Target: a phage-related protein from the Microgenomates group.

Target sequence: MYKIVYYTSPSGKSPIKEFINRSEARLRRKIVRQIDYLEEFGLTVQNRYLRKLSGTPLWESRILGGDNTRIISVAVIEKTVVVLHIFKKKSNKTPPGDIKISLQRYKGLTKYT

Starting minibinder: MTPEQLEQLEQAAHDHRFAKLIMMMYMDGVGDRDPEISPEEFASGFASAIRDFRRARRRFLRRAGA

Modelled complex:
């Protein structure tokens, strides 16, 4: 089992929790199911639903269906996966801005380094 | 139970949970078409996920003595 941690900003807010809470029930269920996958199996095997973003430590989860939703996560020490970002994608490529946000959040994780 | 039998039971439980989660991810996509996945690709993947789940569940139940 892996520990799942949601990114929390210095102000104490979690944009991850906020995204999940704002999501309609069907999308929220899909997000929770992907998080359950990460808790059980971690970031170990690339497949249609989970891929490593080249040149970064980041992984992207694809939420199946018409929601165009992606989850960015990273593996850190002590069998911990940090969920860094959730966003809706406007094209078939991960937008550079969402990668930047995720990398900035990753670099701010002093507790797990 | 021998250490080998316990290890086999634990692996079967792991495989069962994995296959269940994959199948449930496909079920979440039913009636909510993903524009990046063809209907044929979705149907094929879902059918495979169902078969994998049934196989993994059967192996787990057999080893758990259920």
């Amino acid at each position: 089992m892996y520990k799942i941690v949601y990114y929390t900003s210095p102000s104490g807010k979690s944009p991850i929790k906020e995204f999940i809470n704002r999501s309609e029930a069907r999308l929220r269920r899909k997000i929770v199911r992907q998080i359950d996958y990460l808790e059980e199996f971690g970031l170990t095997v690339q497949n249609r639903y989970l891929r490593k973003l080249s040149g970064t430590p980041l992984w992207e989860s694809r939420i199946l269906g018409g929601d165009n939703t992606r989850i960015i996560s990273v593996a850190v020490i002590e069998k911990t996966v940090v969920v860094l970002h959730i966003f809706k994608k406007k094209s078939n490529k991960t937008p550079p801005g969402d990668i930047k946000i995720s990398l900035q959040r990753y670099k701010g994780l002093t507790k797990y380094t | 139970m021998t250490p080998e039998q316990l290890e086999q039971l634990e692996q079967a439980a792991h495989d069962h949970r994995f296959a269940k989660l994959i199948m449930m991810m496909y079920m979440d996509g039913v009636g909510d078409r993903d524009p990046e996945i063809s209907p044929e690709e979705f149907a094929s993947g879902f059918a495979s996920a169902i078969r994998d789940f049934r196989r993994a569940r059967r192996r787990f139940l057999r080893r758990a003595g259920a």

All structures and outcomes here are computed predictions rather than measurements.

## Mutant 1

How would you describe the impact of the binder substitutions R17N+E36Q on binding?

Result: Negative, by prediction, so the starting design remains the reference. Binder R17, in helix 1, forms a salt bridge with target E40, while binder E36, in the loop, pairs with target R62 and R70. Neutral amides remove both charges, and the mutant cannot be placed reliably. Lost charge pairing is a likely cause, though the two effects cannot be separated.

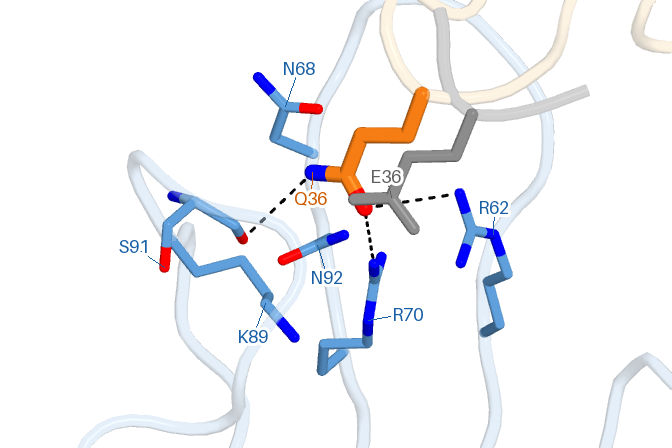
E36Q, with the old side chain gray, the new one orange, and target residues including R62, R70 and N92 blue. Throughout, dashed lines are the polar contacts of just the one model drawn; the text counts only contacts that most of the models share.

## Mutant 2

What is your verdict on R17I: a help, a hindrance, or neither?

Result: A large predicted hindrance, and the reference stands. Isoleucine is short, branched and uncharged, so it cannot reproduce arginine's salt bridge to target E40. No dependable binding mode emerges. As the only substitution, it suggests that this charge pair is an important anchor.

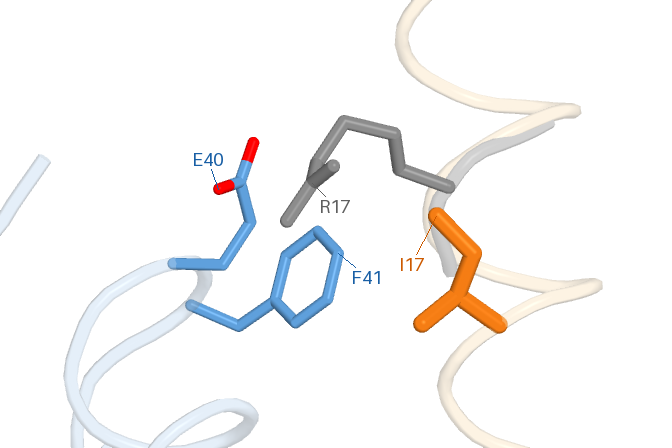
R17I laid onto the reference's pose, beside target E40 and F41.

## Mutant 3

Can M24A+E41Y be regarded as beneficial for engagement of the target?

Result: No, it is predicted to be highly detrimental and is dropped. Binder M24 rests against target R33, whereas binder E41, in helix 2, only grazes target R48. The mutant's placement is uncertain. Alanine may give up useful packing, and tyrosine may remove an attraction to the arginine or add awkward bulk.

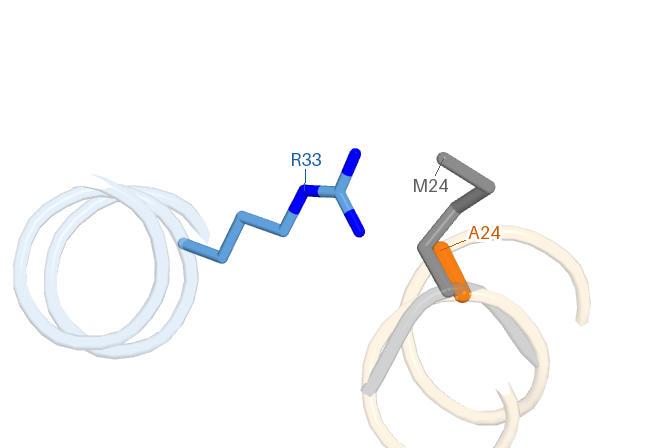
M24A beside target R33.

## Mutant 4

How would you describe the impact of I22L+I37V?

Result: Negative in the model, so neither substitution is kept. Binder I22 lightly brushes target Y37 and Y49, and binder I37 does the same to target R48, R62 and L64. Both substitutions preserve hydrophobic character, yet the complex becomes uncertain. Such marginal contacts do not explain the decline.

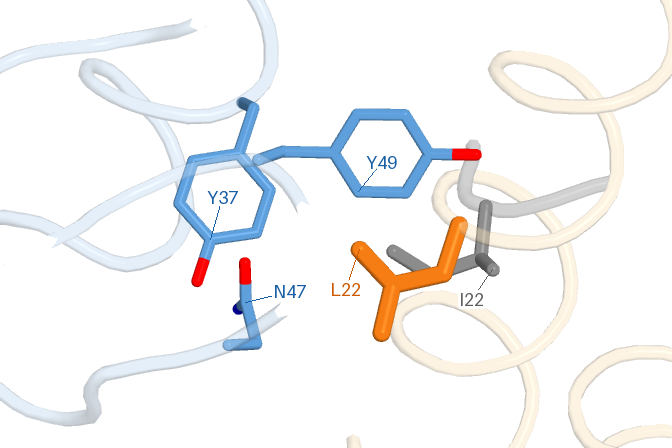
I22L near target Y37, N47 and Y49.

## Mutant 5

Is M25S+Y26W a help, a hindrance, or neither for binding?

Result: A major hindrance, as computed, leaving the reference unchanged. Binder M25 lies against target R33, Q34 and Y37. Binder Y26 hydrogen-bonds to target Y49 and packs against it and L64. The mutant has no trustworthy placement. Serine offers little nonpolar surface, while tryptophan replaces the phenol with a larger ring system, and either could spoil the fit.

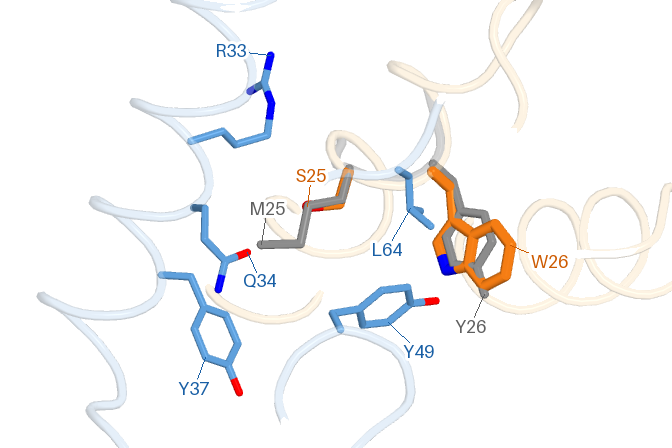
M25S+Y26W laid onto the reference's pose, with target R33, Q34, Y37, Y49 and L64.

## Mutant 6

Can G29A be regarded as beneficial for engaging the target?

Result: Yes, the predicted benefit is large, and this mutant becomes the reference. Binder G29, in helix 1, has no lasting target contact, but alanine's methyl group reaches target L64. In the loop, binder D32 gains packing against target R26, and binder R33 gains a backbone hydrogen bond with target G66. Alanine plausibly fills a small gap and, favoring helices more than glycine does, steadies the approach to the loop.

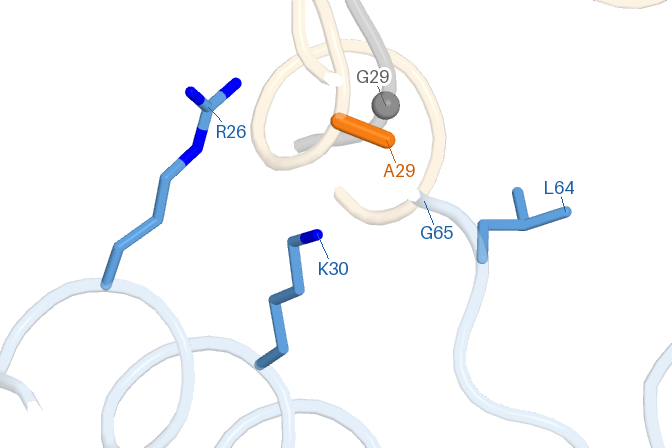
G29A among target R26, K30, L64 and G65.

## Mutant 7

What impact does H14K+Y26L have on binding?

Result: A strongly negative one, by prediction, so the pair is discarded. In the reference, binder H14 sits against target F41, and binder Y26 engages target Y49 and L64. The mutant loses both rings and the tyrosine hydroxyl, and its position on the target is unresolved. Lost aromatic packing may matter, but neither substitution can be blamed alone.

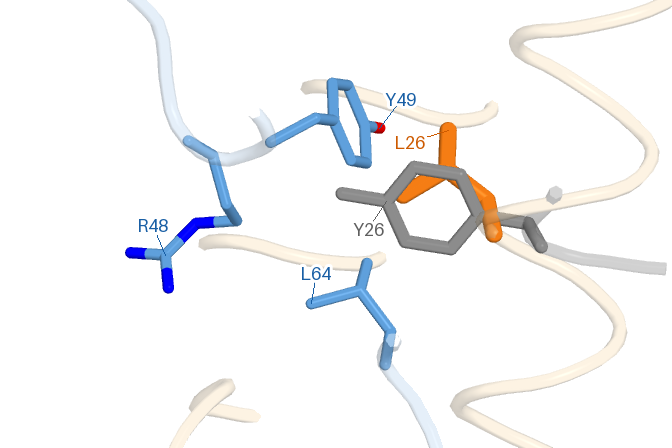
Y26L beside target R48, Y49 and L64.

## Mutant 8

Could you give a verdict on F18H: help, hindrance, or neither?

Result: Neither, really, in the prediction, and the reference is retained. Like phenylalanine, histidine nestles against target Y37 and F41, and it adds a hydrogen bond to Y37. Elsewhere, binder D32 loses its packing with target R26. The new bond may only repay the cost of taking a polar ring out of water.

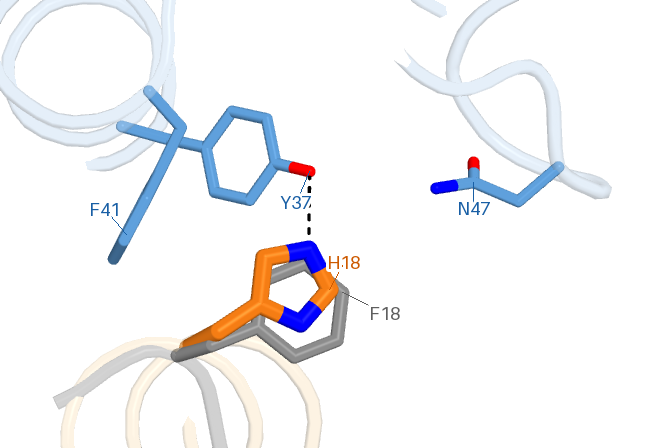
F18H with target Y37, F41 and N47.

## Mutant 9

Is A29L+R33T beneficial for target engagement?

Result: No, it is modelled as very detrimental and is not adopted. Leucine still contacts target L64, and threonine keeps the backbone hydrogen bond to target G66, which needs no particular side chain. However, binder Y26 loses its hydrogen bond and packing with target Y49, and binder L21 leaves target Y37. New contacts, binder M25 with target Y49 and binder I37 with target L64, evidently do not compensate. Extra bulk at position 29 may shift the helix, though R33T could contribute.

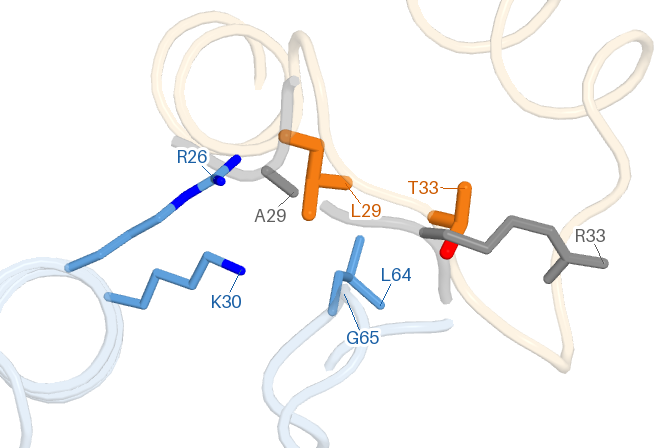
A29L+R33T near target R26, K30, L64 and G65.

## Mutant 10

How would you describe the effect of R17N+A29W on binding?

Result: Severely negative, as computed, so the reference holds. Asparagine cannot form binder R17's salt bridge with target E40, and tryptophan puts a large ring where a methyl group meets target L64. No convincing complex is found. Lost charge and crowding are both plausible causes.

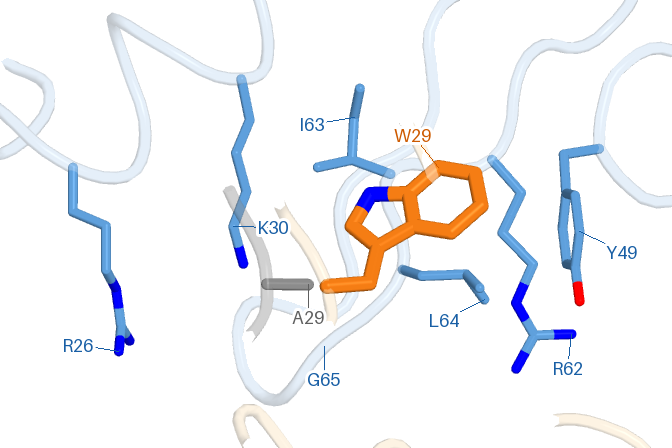
A29W amid target residues including K30, Y49, L64 and G65.

## Mutant 11

Does R17K+A29I help binding, hinder it, or do neither?

Result: It is expected to hinder and is set aside. Lysine preserves the salt bridge to target E40 and also touches target F41, while isoleucine contacts target L64 and G65. Binder M25 gains target Y49, but binder Y26 no longer packs against target Y49 or L64, and binder D32 loses its backbone-to-backbone bond with target G66. With the charge pair intact, bulk at position 29 is the likelier cause.

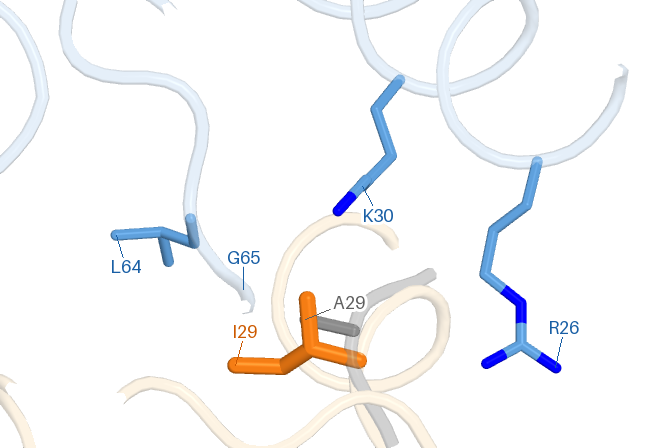
A29I with target R26, K30, L64 and G65.

## Mutant 12

Can Q5R be considered beneficial for engagement of the target?

Result: No, it is predicted to be inconsequential and is not carried forward. Binder position 5 lies early in helix 1, where neither glutamine nor arginine makes persistent contact with the target. The added charge is probably too distant to matter.

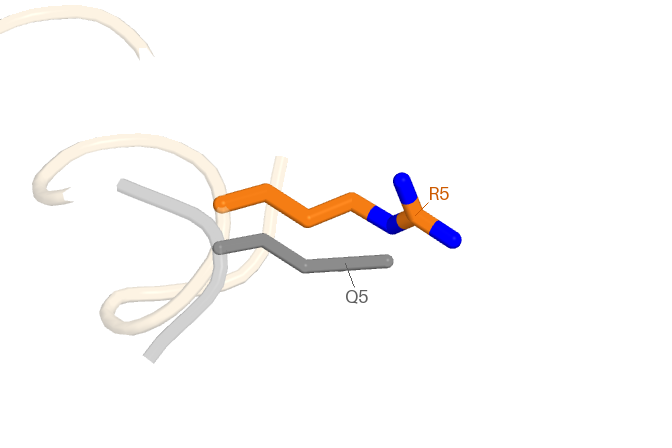
Q5R, with no target residue close enough to be drawn.

## Mutant 13

How would you describe the impact of F18H+L21S on binding?

Result: Positive, by prediction, and both substitutions join G29A in the reference. Binder H18 keeps the ring contacts with target Y37 and F41 and hydrogen-bonds to Y37. Binder L21 presses against target R33, Y37 and F41, whereas serine only skims the two rings. Binder M25 also loses contact with target Q34.

Since F18H alone makes little difference against the same reference, L21S supplies the gain, at least alongside H18. Reduced packing does not explain this, although a small polar neighbor might accommodate the histidine better.

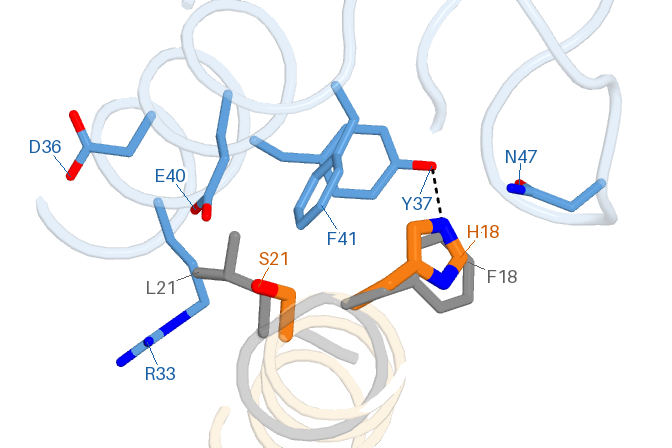
F18H+L21S facing target residues including R33, Y37 and F41.

## Mutant 14

What is your verdict on I22L+M25Q: a help, a hindrance, or neither?

Result: A computed hindrance, so I22 and M25 stay. In the reference, binder I22 leans on target Y49 and binder M25 on target Y37. Leucine makes only glancing contact with target Y37 and N47, and glutamine trades methionine's packing for a hydrogen bond to target Q34. That bond seems a poor exchange for nonpolar contact with the tyrosines, though the individual effects are unknown.

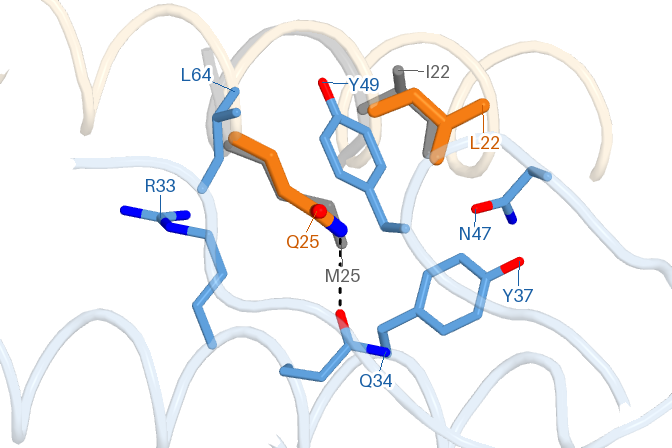
I22L+M25Q with target residues including Q34, Y37, N47 and Y49.

## Mutant 15

Can Y26L+D32E be regarded as beneficial for binding?

Result: No, it is inconsequential in the model, and the reference stays. Leucine keeps contact with target L64 but gives up tyrosine's packing with target Y49 and its hydrogen bonds to R48 and Y49. Glutamate retains the salt bridge to target K30 and a hydrogen bond to target G66, but loses target R26 and the backbone-to-backbone bond with G66. Binder P35 gains contact with target N68, while binder D28 loses its salt bridge to target R29.

The contacts do not readily explain the even outcome. It suggests that binder Y26 is replaceable in some settings.

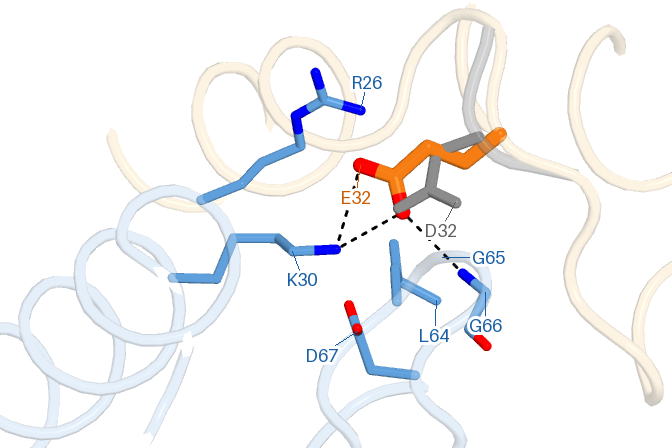
D32E near target residues including R26, K30, G66 and D67.

## Mutant 16

How would you describe the impact of I37M+G45R on binding?

Result: Positive, as predicted, and the mutant becomes the reference. In the binder loop, I37 contacts target R62, whereas the flexible methionine reaches target Y49. In helix 2, binder G45 scarcely meets target R48, but arginine lies against it and hydrogen-bonds to target Y49. Binder H18 and I22 gain contacts with target Q46 and N47, respectively, while binder D32 loses its backbone-to-backbone bond with target G66. Fuller coverage of the target's Q46–Y49 loop may outweigh repulsion between the arginines, but neither substitution can take sole credit.

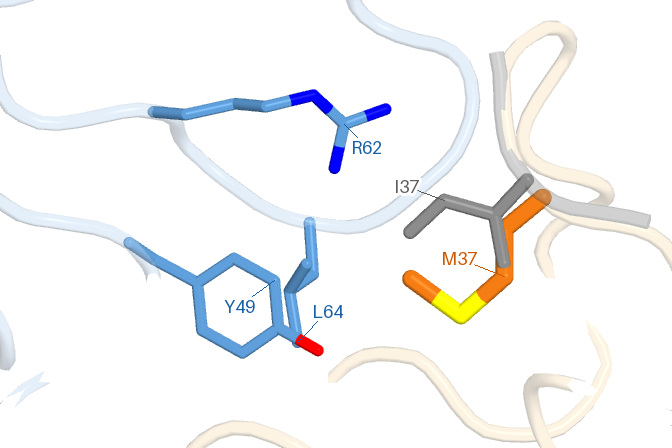
I37M beside target Y49, R62 and L64.

## What the target wants

The best design overall carries F18H+L21S+G29A+I37M+G45R. It is predicted to bind far better than the starting design, and its interface is modelled with confidence.

Final sequence: MTPEQLEQLEQAAHDHRHAKSIMMMYMDAVGDRDPEMSPEEFASRFASAIRDFRRARRRFLRRAGA

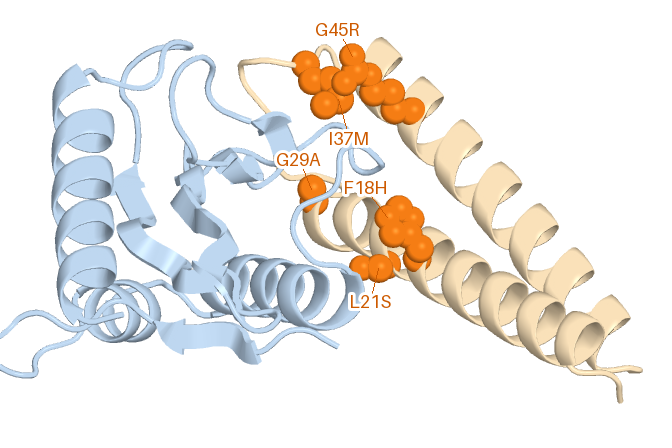
The final complex, with the target pale blue, the binder pale orange, and side chains that differ from the start as orange spheres.

Along binder helix 1, the predictions favor a long, positive side chain at position 17 to pair with target E40. Rings at binder positions 14 and 18 cover target F41, and histidine at 18 does best with a small serine at 21. Binder I22, M24 and M25 supply nonpolar packing, and Y26 engages target Y49 and L64, although leucine is tolerated there in one combination. The clearest single gain is alanine at binder position 29, against target L64.

The favored designs also meet the target's basic residues with acidic ones: binder D28 pairs with target R29 and R33, binder D32 with target K30, binder D34 with target R62, and binder E36 with target R62 and R70. The binder loop hydrogen-bonds to the target backbone at G65 and G66. These roles rest mainly on modelled contacts rather than isolated substitutions. Binder M37 and R45 are favored together around target R48 and Y49.

The predictions argue against removing the charge at binder position 17. Judging from paired substitutions, they also disfavor leucine at 22, alanine at 24, polar replacements for M25, and bulky side chains at 29.